Substitutions in a minibinder against a Dam-replacing protein HTH domain

The target is the Dam-replacing protein HTH domain-containing protein from Moraxellaceae.

Target sequence: MAEQTDQQAEYLEMRGLDDQHYQGLILEYLRKFKQAKRADFEKLLIDKLPQILDEDQRRHRVRNLLQKMRRDGLVEAKGLTWYLKKS

Starting binder, the first template: SSPAAQAQARALVLELALIQREYLKRIEALEAAGASEEEIEQVKQERREVKKKFFKKFKKIMYPDDEDGEGEDDAYDQFLDLLLEFRELLQ

Predicted complex (target, then binder):
């Protein structure tokens, strides 16, 4: 039990680092180009995401990353276009 | 879900991860051999179908009373997160 819990915590920490990497790429893209469509982020990330996910699953993860970043206040969407969040 | 259901789901997804590793090896071998795009796509389709079957089993384990799939987005996200736990098996 305790050993399994430690392994889950370690894995969740590693997964968080992966998300930070992908979020950093999204933010860097938006700092450079100011705006993007979801397809732009898919092109940016599809070949960087783990291959255990197939292409549809990698696209699903891009959508979830964007939604999380919006909830966290890092980005915003106006219609179909994404931007850095203004404070 | 119960701790027993979570352990069962984890074992199922580990089994899936090992199968996915074998599919990726098959695809890599076909690419190295210069196989047609149609032949490679057929194996990729088989890979996707296996994932669909495992996701149905996963849902049954984790959400046994969910007959109409109302929690499906949450279940799918949990399934993919758990599958990602095993991504190092492919390295």

All structures and effects on binding are computational predictions, not measurements.

Q: Binder Arg47 hydrogen-bonds to the target backbone at Gln51 and Ile52 and rests against Asp54. What does p.Arg47Tyr do?

A: Predicted affinity is much lower, and the variant has no reliable placement on the target. Arginine can reach backbone carbonyls with several hydrogen-bond donors, an arrangement that tyrosine probably cannot copy. The template, meaning the best design so far, stays unchanged.

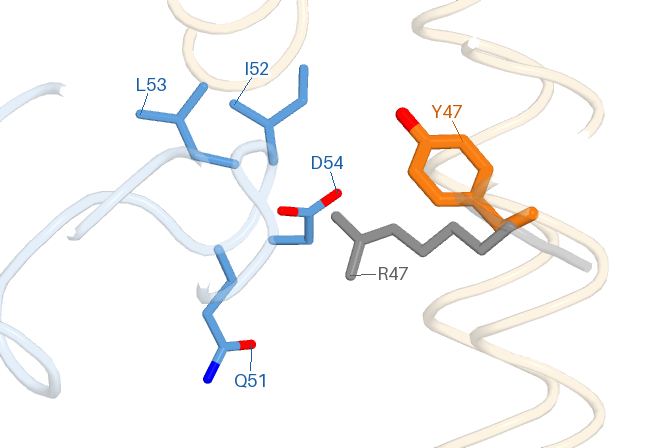
Binder p.Arg47Tyr, with the old side chain in gray, the new one in orange, and target Gln51, Ile52, Leu53 and Asp54 in blue. The close-ups each come from a single predicted structure, whose polar contacts are dashed; the text counts only contacts that most of the models share.

Q: Binder Lys51 forms a salt bridge with target Asp54 and hydrogen-bonds to Gln57 and the Ile52 backbone. Binder Tyr76 hydrogen-bonds to target Gln57 and touches His60. How does p.Lys51Arg + p.Tyr76Met fare?

A: The predicted effect is positive, and this variant becomes the template. Arg51 pairs with target Asp54 and Asp56 and lies against Gln57, while Met76 keeps the His60 contact. Among other shifts, binder Asp73 gains a salt bridge to target Arg63, and binder Arg87 loses its bridge to target Asp18. Arginine's broad charged group may suit the acidic patch, though neither substitution is tested alone.

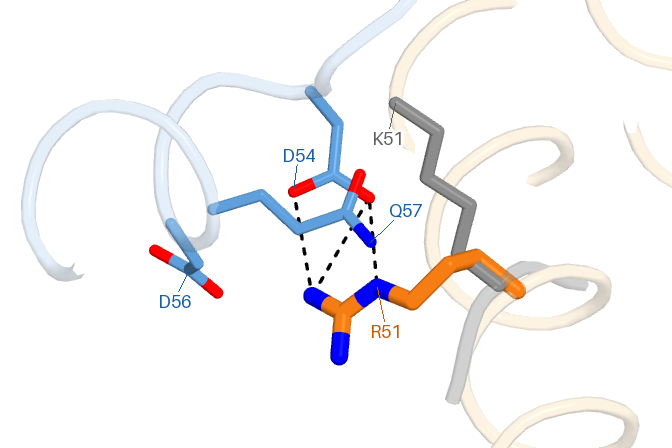
Binder p.Lys51Arg beside target Asp54, Asp56 and Gln57.

Q: Binder Asp77 hydrogen-bonds to target His60 and Asn64. What follows from p.Asp77Asn?

A: Predicted affinity is lower, so the template keeps Asp77. The binder sits differently, with Asn77 hydrogen-bonded to target Arg15. Asparagine has a similar shape without the charge, and in this template that difference may tip the balance toward another arrangement.

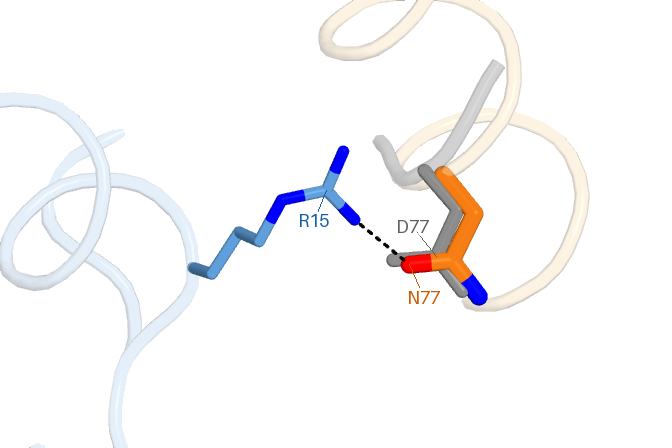
Binder p.Asp77Asn with target Arg15.

Q: Binder Arg51 pairs with target Asp54 and Asp56. Binder Leu84 touches target Pro50 and Leu53, and binder Arg87 touches target Pro50 and Ile52. What about p.Arg51His + p.Leu84Trp + p.Arg87Val?

A: The predicted effect is strongly negative, and no dependable complex emerges. Histidine is shorter than arginine and mostly neutral, tryptophan may crowd the nonpolar patch, and valine may fall short of it. Any of these could be responsible, and none is kept.

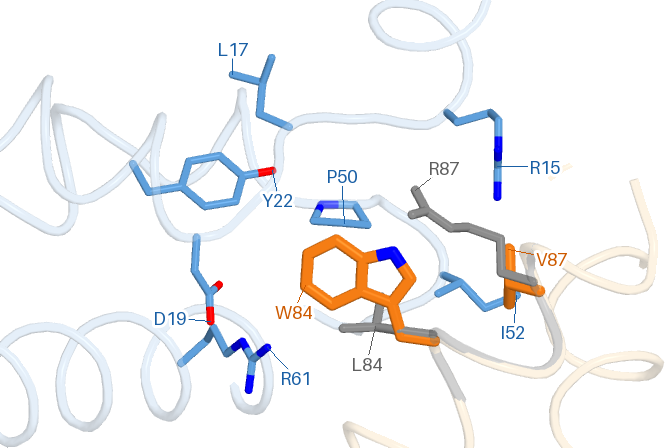
Binder p.Leu84Trp + p.Arg87Val among target residues including Arg15, Pro50, Ile52 and Arg61.

Q: Binder Gln20 leans on target Ile52, and binder Asp77 hydrogen-bonds to target His60 and Asn64. How does p.Gln20Ser + p.Asp77Gly compare with the template?

A: Its predicted affinity is far lower and its position uncertain, so it is dropped. Glycine removes the hydrogen-bonding side chain and tends to loosen helices, which may matter here in helix 3. Serine may also be too short to reach Ile52.

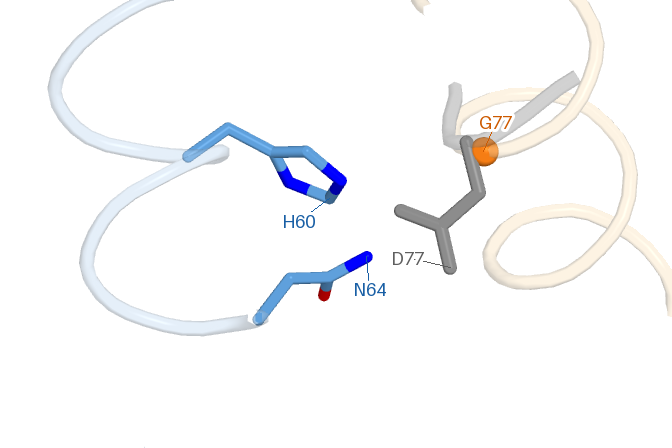
Binder p.Asp77Gly opposite target His60 and Asn64.

Q: Binder Asp81 forms a salt bridge with target Arg61, while binder Glu88 has no consistent partner. What does p.Asp81Tyr + p.Glu88Gln bring?

A: A large negative effect is predicted, with no trustworthy binding mode, and the template stands. Putting a bulky neutral ring where an acid meets arginine is the likelier cause, although a contribution from position 88 cannot be excluded.

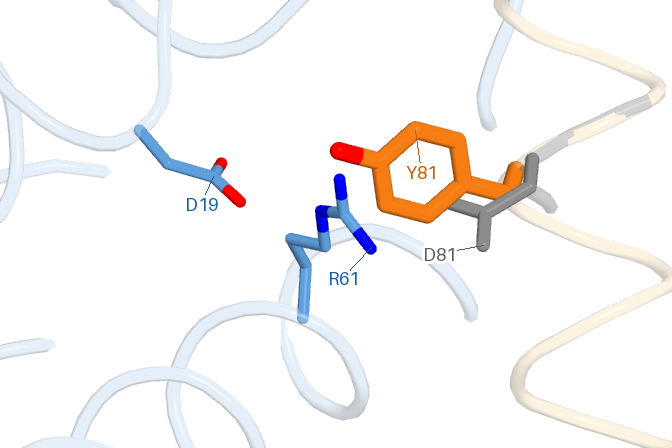
Binder p.Asp81Tyr near target Asp19 and Arg61.

Q: In the binder, Gln20 touches target Ile52, Arg51 bridges to target Asp54 and Asp56, and Glu88 lacks a regular contact. What happens with p.Gln20Leu + p.Arg51Ile + p.Glu88Leu?

A: Predicted affinity is much lower, the interface is unresolved, and the variant is set aside. Each substitution trades a polar side chain for a nonpolar one. That might suit Ile52, but isoleucine at position 51 offers the target's aspartates no charge, a plausible source of the loss.

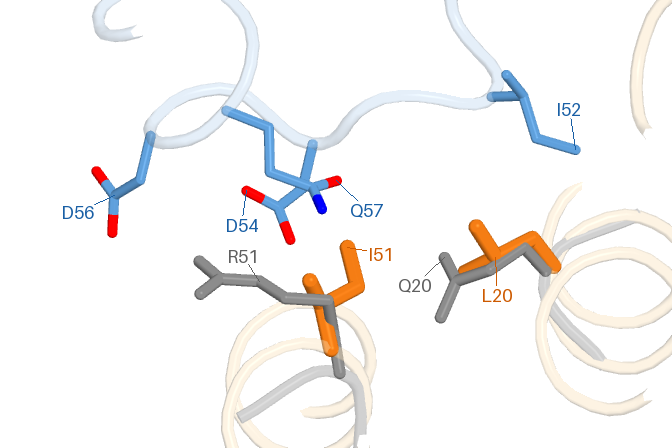
Binder p.Gln20Leu + p.Arg51Ile with target Ile52, Asp54, Asp56 and Gln57.

Q: Binder Arg47 still hydrogen-bonds to the target backbone at Gln51 and Ile52. What is the effect of p.Arg47Ile?

A: The predicted effect is sharply negative, with no credible docking, so Arg47 stays. The isoleucine side chain cannot donate hydrogen bonds. Together with the tyrosine result, this suggests that the target loop favors arginine's reach and polar tip over plain bulk.

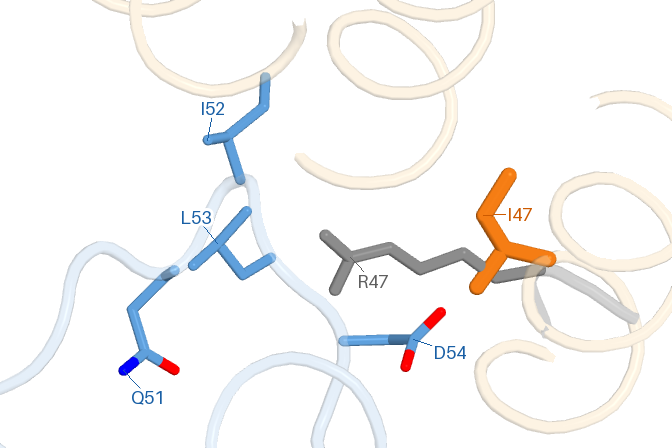
Binder p.Arg47Ile beside target Gln51, Ile52, Leu53 and Asp54.

Q: Binder Asp73 touches target His60 and pairs with Arg63, and binder Leu83 sits against target Leu53. How does p.Asp73Ser + p.Leu83Val turn out?

A: The variant has far lower predicted affinity and no settled placement, and it is discarded. Serine gives up the charge and valine shortens the nonpolar side chain, so either contact could suffer.

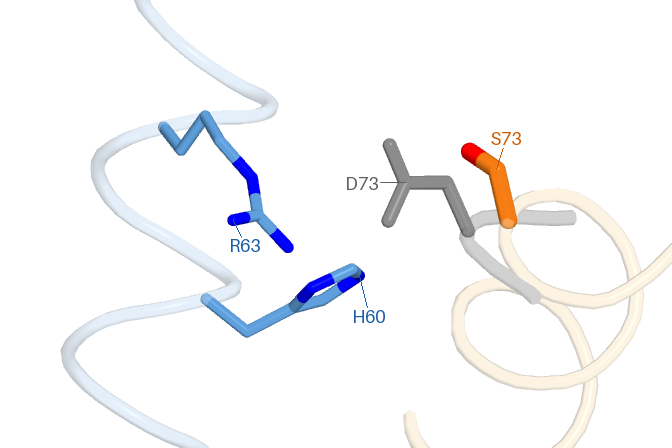
Binder p.Asp73Ser with target His60 and Arg63.

Q: In the binder, Arg48 touches target Asp54, Leu80 lies against target Gln57 and His60, and Leu83 meets target Leu53. What comes of p.Arg48Glu + p.Leu80Met + p.Leu83Tyr?

A: The effect is predicted to be strongly negative, and the template holds. Without a reliable complex the cause is uncertain, but Glu48 may repel Asp54, and the longer methionine and larger tyrosine may disturb the fit of helix 3.

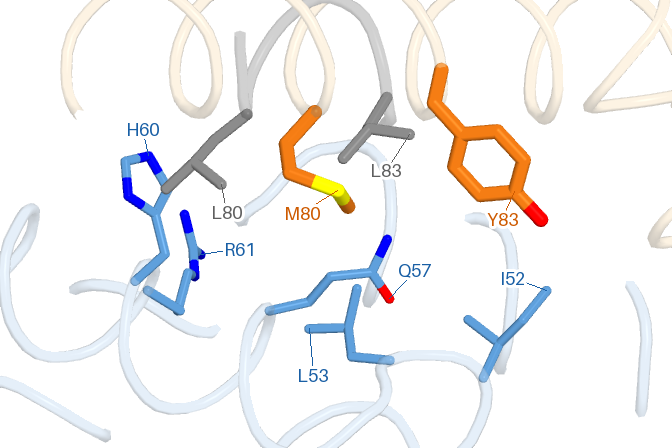
Binder p.Leu80Met + p.Leu83Tyr with target Ile52, Leu53, Gln57, His60 and Arg61.

Q: Binder Arg51 pairs with target Asp54 and Asp56, and binder Leu83 contacts target Leu53. What does p.Arg51Tyr + p.Leu83His do?

A: Predicted affinity is much lower, no clear binding mode appears, and neither substitution is retained. Tyrosine cannot form salt bridges, and polar histidine is probably a poorer neighbor for the target's leucine.

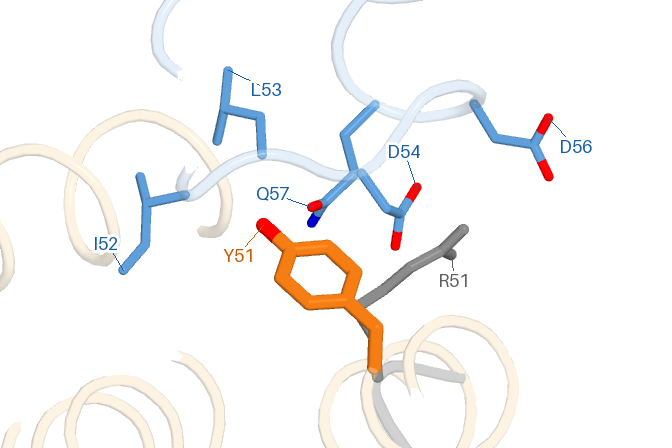
Binder p.Arg51Tyr near target residues including Asp54, Asp56 and Gln57.

Q: Binder Gln20 rests on target Ile52, and binder Asp81 pairs with target Arg61. How about p.Gln20Glu + p.Asp81Pro?

A: A strongly negative predicted effect rules this variant out, and its orientation is unclear. Proline removes the charge and lacks the backbone hydrogen that a helix relies on, so it may distort helix 3. Glu20 could also place a charge beside nonpolar Ile52.

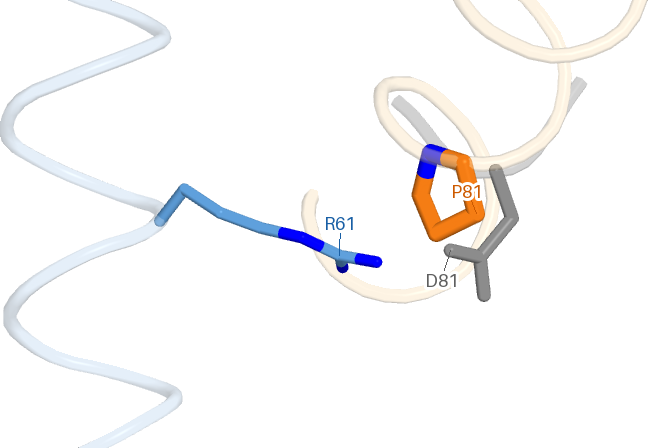
Binder p.Asp81Pro with target Arg61.

Q: Binder Arg48 contacts target Asp54, while binder Asp77 hydrogen-bonds to target His60 and Asn64. What follows from p.Arg48His + p.Asp77Thr?

A: Predicted affinity is far lower than for the template, which is kept, and the complex cannot be modelled with confidence. Histidine probably offers Asp54 less attraction, and branched threonine may not reproduce aspartate's hydrogen-bond geometry.

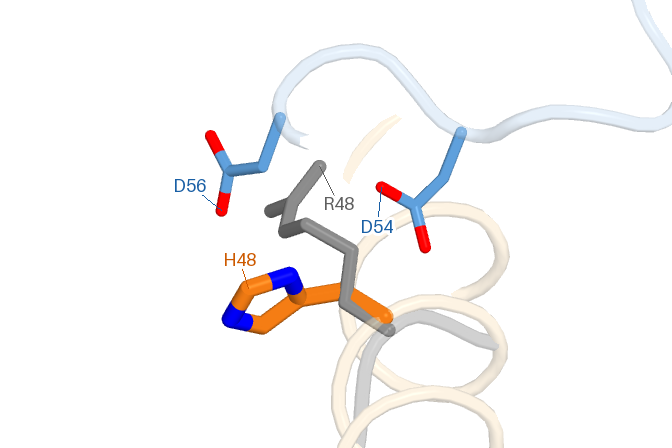
Binder p.Arg48His beside target Asp54 and Asp56.

Q: Binder Asp73 meets target His60 and Arg63, and binder Phe79 only grazes target Gln57. How does p.Asp73Glu + p.Phe79Tyr fare?

A: The predicted effect is large and negative, leaving no dependable placement, and both substitutions are dropped. They are chemically mild, lengthening an acid and adding a hydroxyl to a ring, and the contacts do not explain so great a loss.

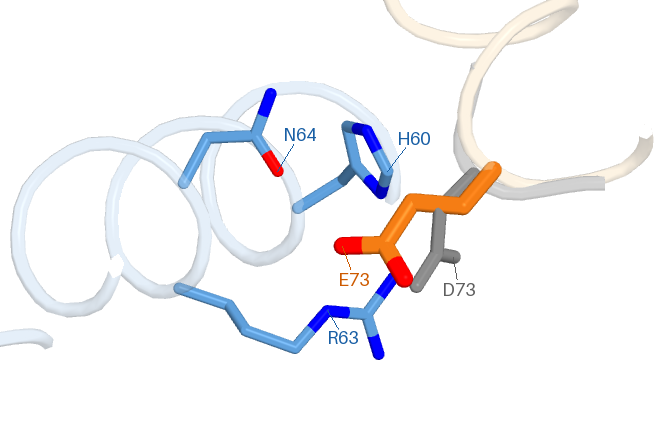
Binder p.Asp73Glu with target His60, Arg63 and Asn64.

Q: In the binder, Arg51 bridges to target Asp54 and Asp56, Phe79 brushes target Gln57, and Leu80 touches target Gln57 and His60. What happens with p.Arg51Glu + p.Phe79Tyr + p.Leu80Tyr?

A: Much lower affinity is predicted, with no convincing complex, so the template is unchanged. Glu51 would bring negative charge to an already acidic patch, and Tyr80 may be too large to sit between the facing helices.

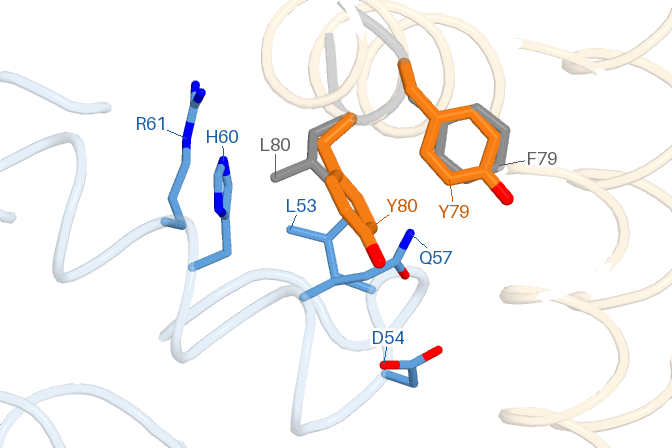
Binder p.Phe79Tyr + p.Leu80Tyr with target Leu53, Asp54, Gln57, His60 and Arg61.

Q: Binder Leu80 lies against target Gln57 and His60. What does p.Leu80Ile do on its own?

A: Predicted affinity is higher, and the variant becomes the template. Ile80 keeps those contacts and adds target Leu53, while binder Met76 now also touches target Gln57. Isoleucine has leucine's size but branches closer to the backbone, which probably fills this space better without adding bulk.

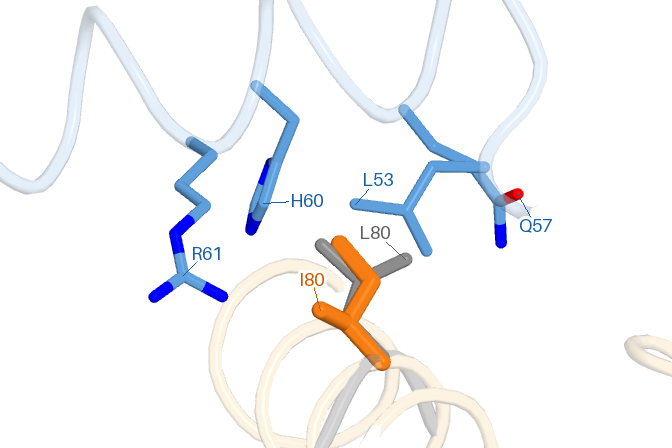
Binder p.Leu80Ile with target Leu53, Gln57, His60 and Arg61.

Q: Binder Arg47 hydrogen-bonds to the target's Gln51 and Ile52 backbone, close to the like charge of target Arg58. Binder Met76 touches target Gln57 and His60, and binder Asp81 now pairs with target Arg15. What about p.Arg47Pro + p.Met76Leu + p.Asp81Phe?

A: The predicted effect is strongly negative, and nothing is carried forward. The binder shifts, with Leu76 against target Pro50 and neither Pro47 nor Phe81 making lasting contact. Losing polar anchors on helices 2 and 3 probably undoes the original arrangement, and proline may also bend helix 2.

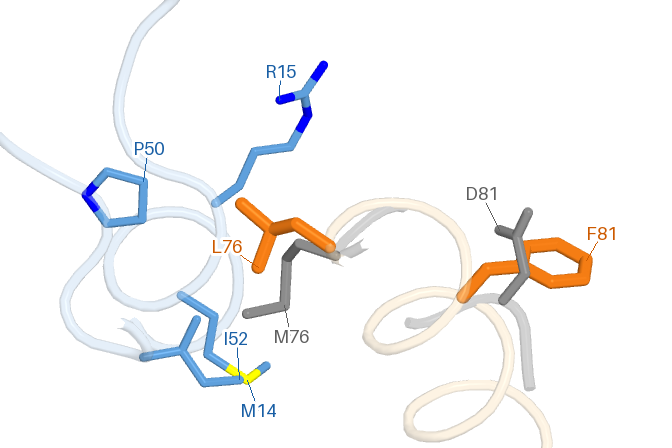
Binder p.Met76Leu + p.Asp81Phe with target Met14, Arg15, Pro50 and Ile52.

Q: In the binder, Arg21 skims target Ile52, Asp77 hydrogen-bonds to target His60 and Asn64, and Glu88 now touches target Met14. How does p.Arg21Met + p.Asp77Asn + p.Glu88Arg compare?

A: Its predicted affinity is higher, and all three substitutions enter the template. Arg88 lies against target Tyr11 and Met14 and forms a salt bridge with Asp18. Met21 remains marginal, and Asn77 keeps the bonds to His60 and Asn64. The new contacts make Arg88 a plausible contributor, but it is not isolated. Since p.Asp77Asn alone has a negative predicted effect in an earlier template, its value seems to depend on context.

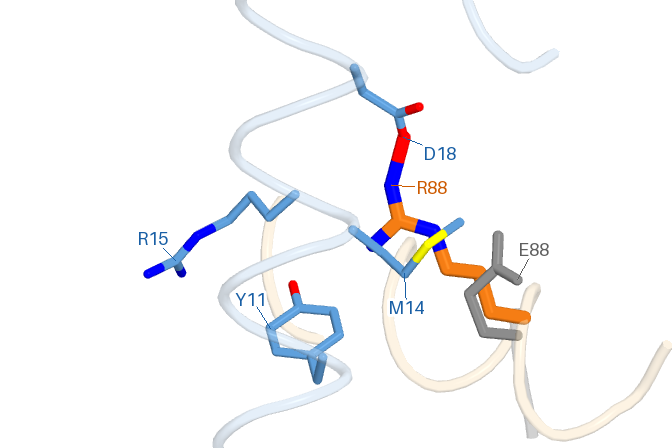
Binder p.Glu88Arg with target Tyr11, Met14, Arg15 and Asp18.

Q: Binder Met21 lightly brushes target Ile52, and binder Met76 rests on target Gln57 and His60. What does p.Met21Trp + p.Met76Phe bring?

A: The predicted effect is strongly negative, with no reliable placement, so both methionines stay. Rigid rings may fit less readily than flexible chains. However, the starting binder accommodates tyrosine at position 76, so ring size there is an incomplete explanation.

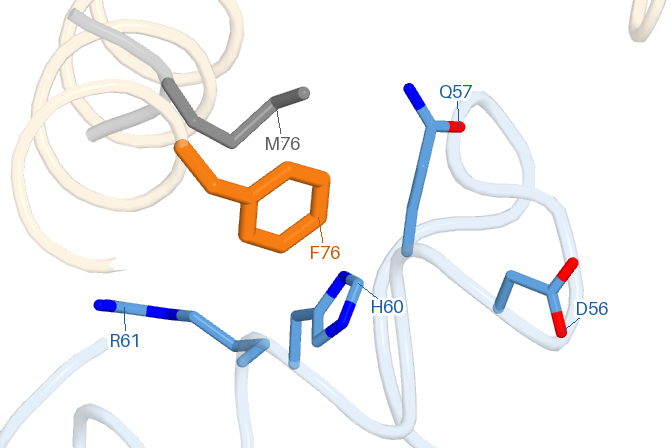
Binder p.Met76Phe with target Asp56, Gln57, His60 and Arg61.

The best design overall carries p.Arg21Met + p.Lys51Arg + p.Tyr76Met + p.Asp77Asn + p.Leu80Ile + p.Glu88Arg. Its predicted affinity is much higher than that of the starting binder, and its interface is modelled with confidence.

Final sequence: SSPAAQAQARALVLELALIQMEYLKRIEALEAAGASEEEIEQVKQERREVRKKFFKKFKKIMYPDDEDGEGEDDAMNQFIDLLLEFRRLLQ

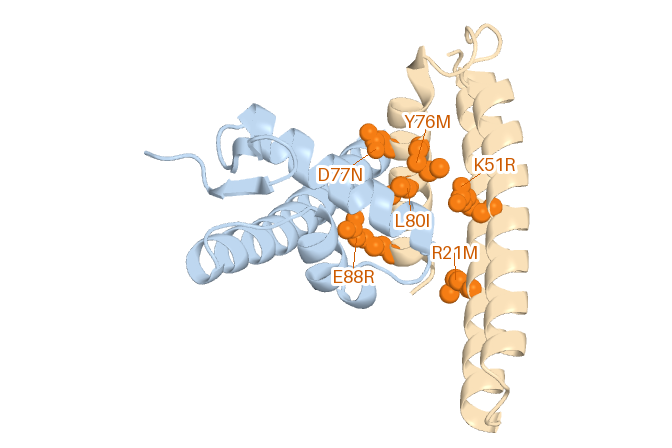
The whole final complex, with the target in pale blue, the binder in pale orange, and side chains that differ from the start as orange spheres.

The predictions favor a binder that holds the target's Pro50 to Asp54 loop with long, positive side chains from helix 2. Binder Arg47 hydrogen-bonds to the loop backbone, and binder Arg51 pairs with Asp54. Binder Leu24, Leu83, Leu84 and Arg87 supply packing around the same loop.

Along helix 3, they favor medium-sized nonpolar side chains, Met76 and especially Ile80, against target Gln57 and His60, with binder Asp73 also meeting His60. Position 77 suits a short hydrogen-bonding partner for target His60 and Asn64, either aspartate or asparagine depending on context. Farther along, the favored charges are complementary, with binder Asp81 facing a target arginine and binder Arg88 facing target Asp18, while binder Glu85 and Arg88 rest on target Tyr11.

The predictions argue against replacing binder Arg47. On evidence from combined substitutions, they also disfavor removing the charges at binder positions 48, 51 or 81, placing rings at 80, 83 or 84, and putting proline or glycine into the contact helices.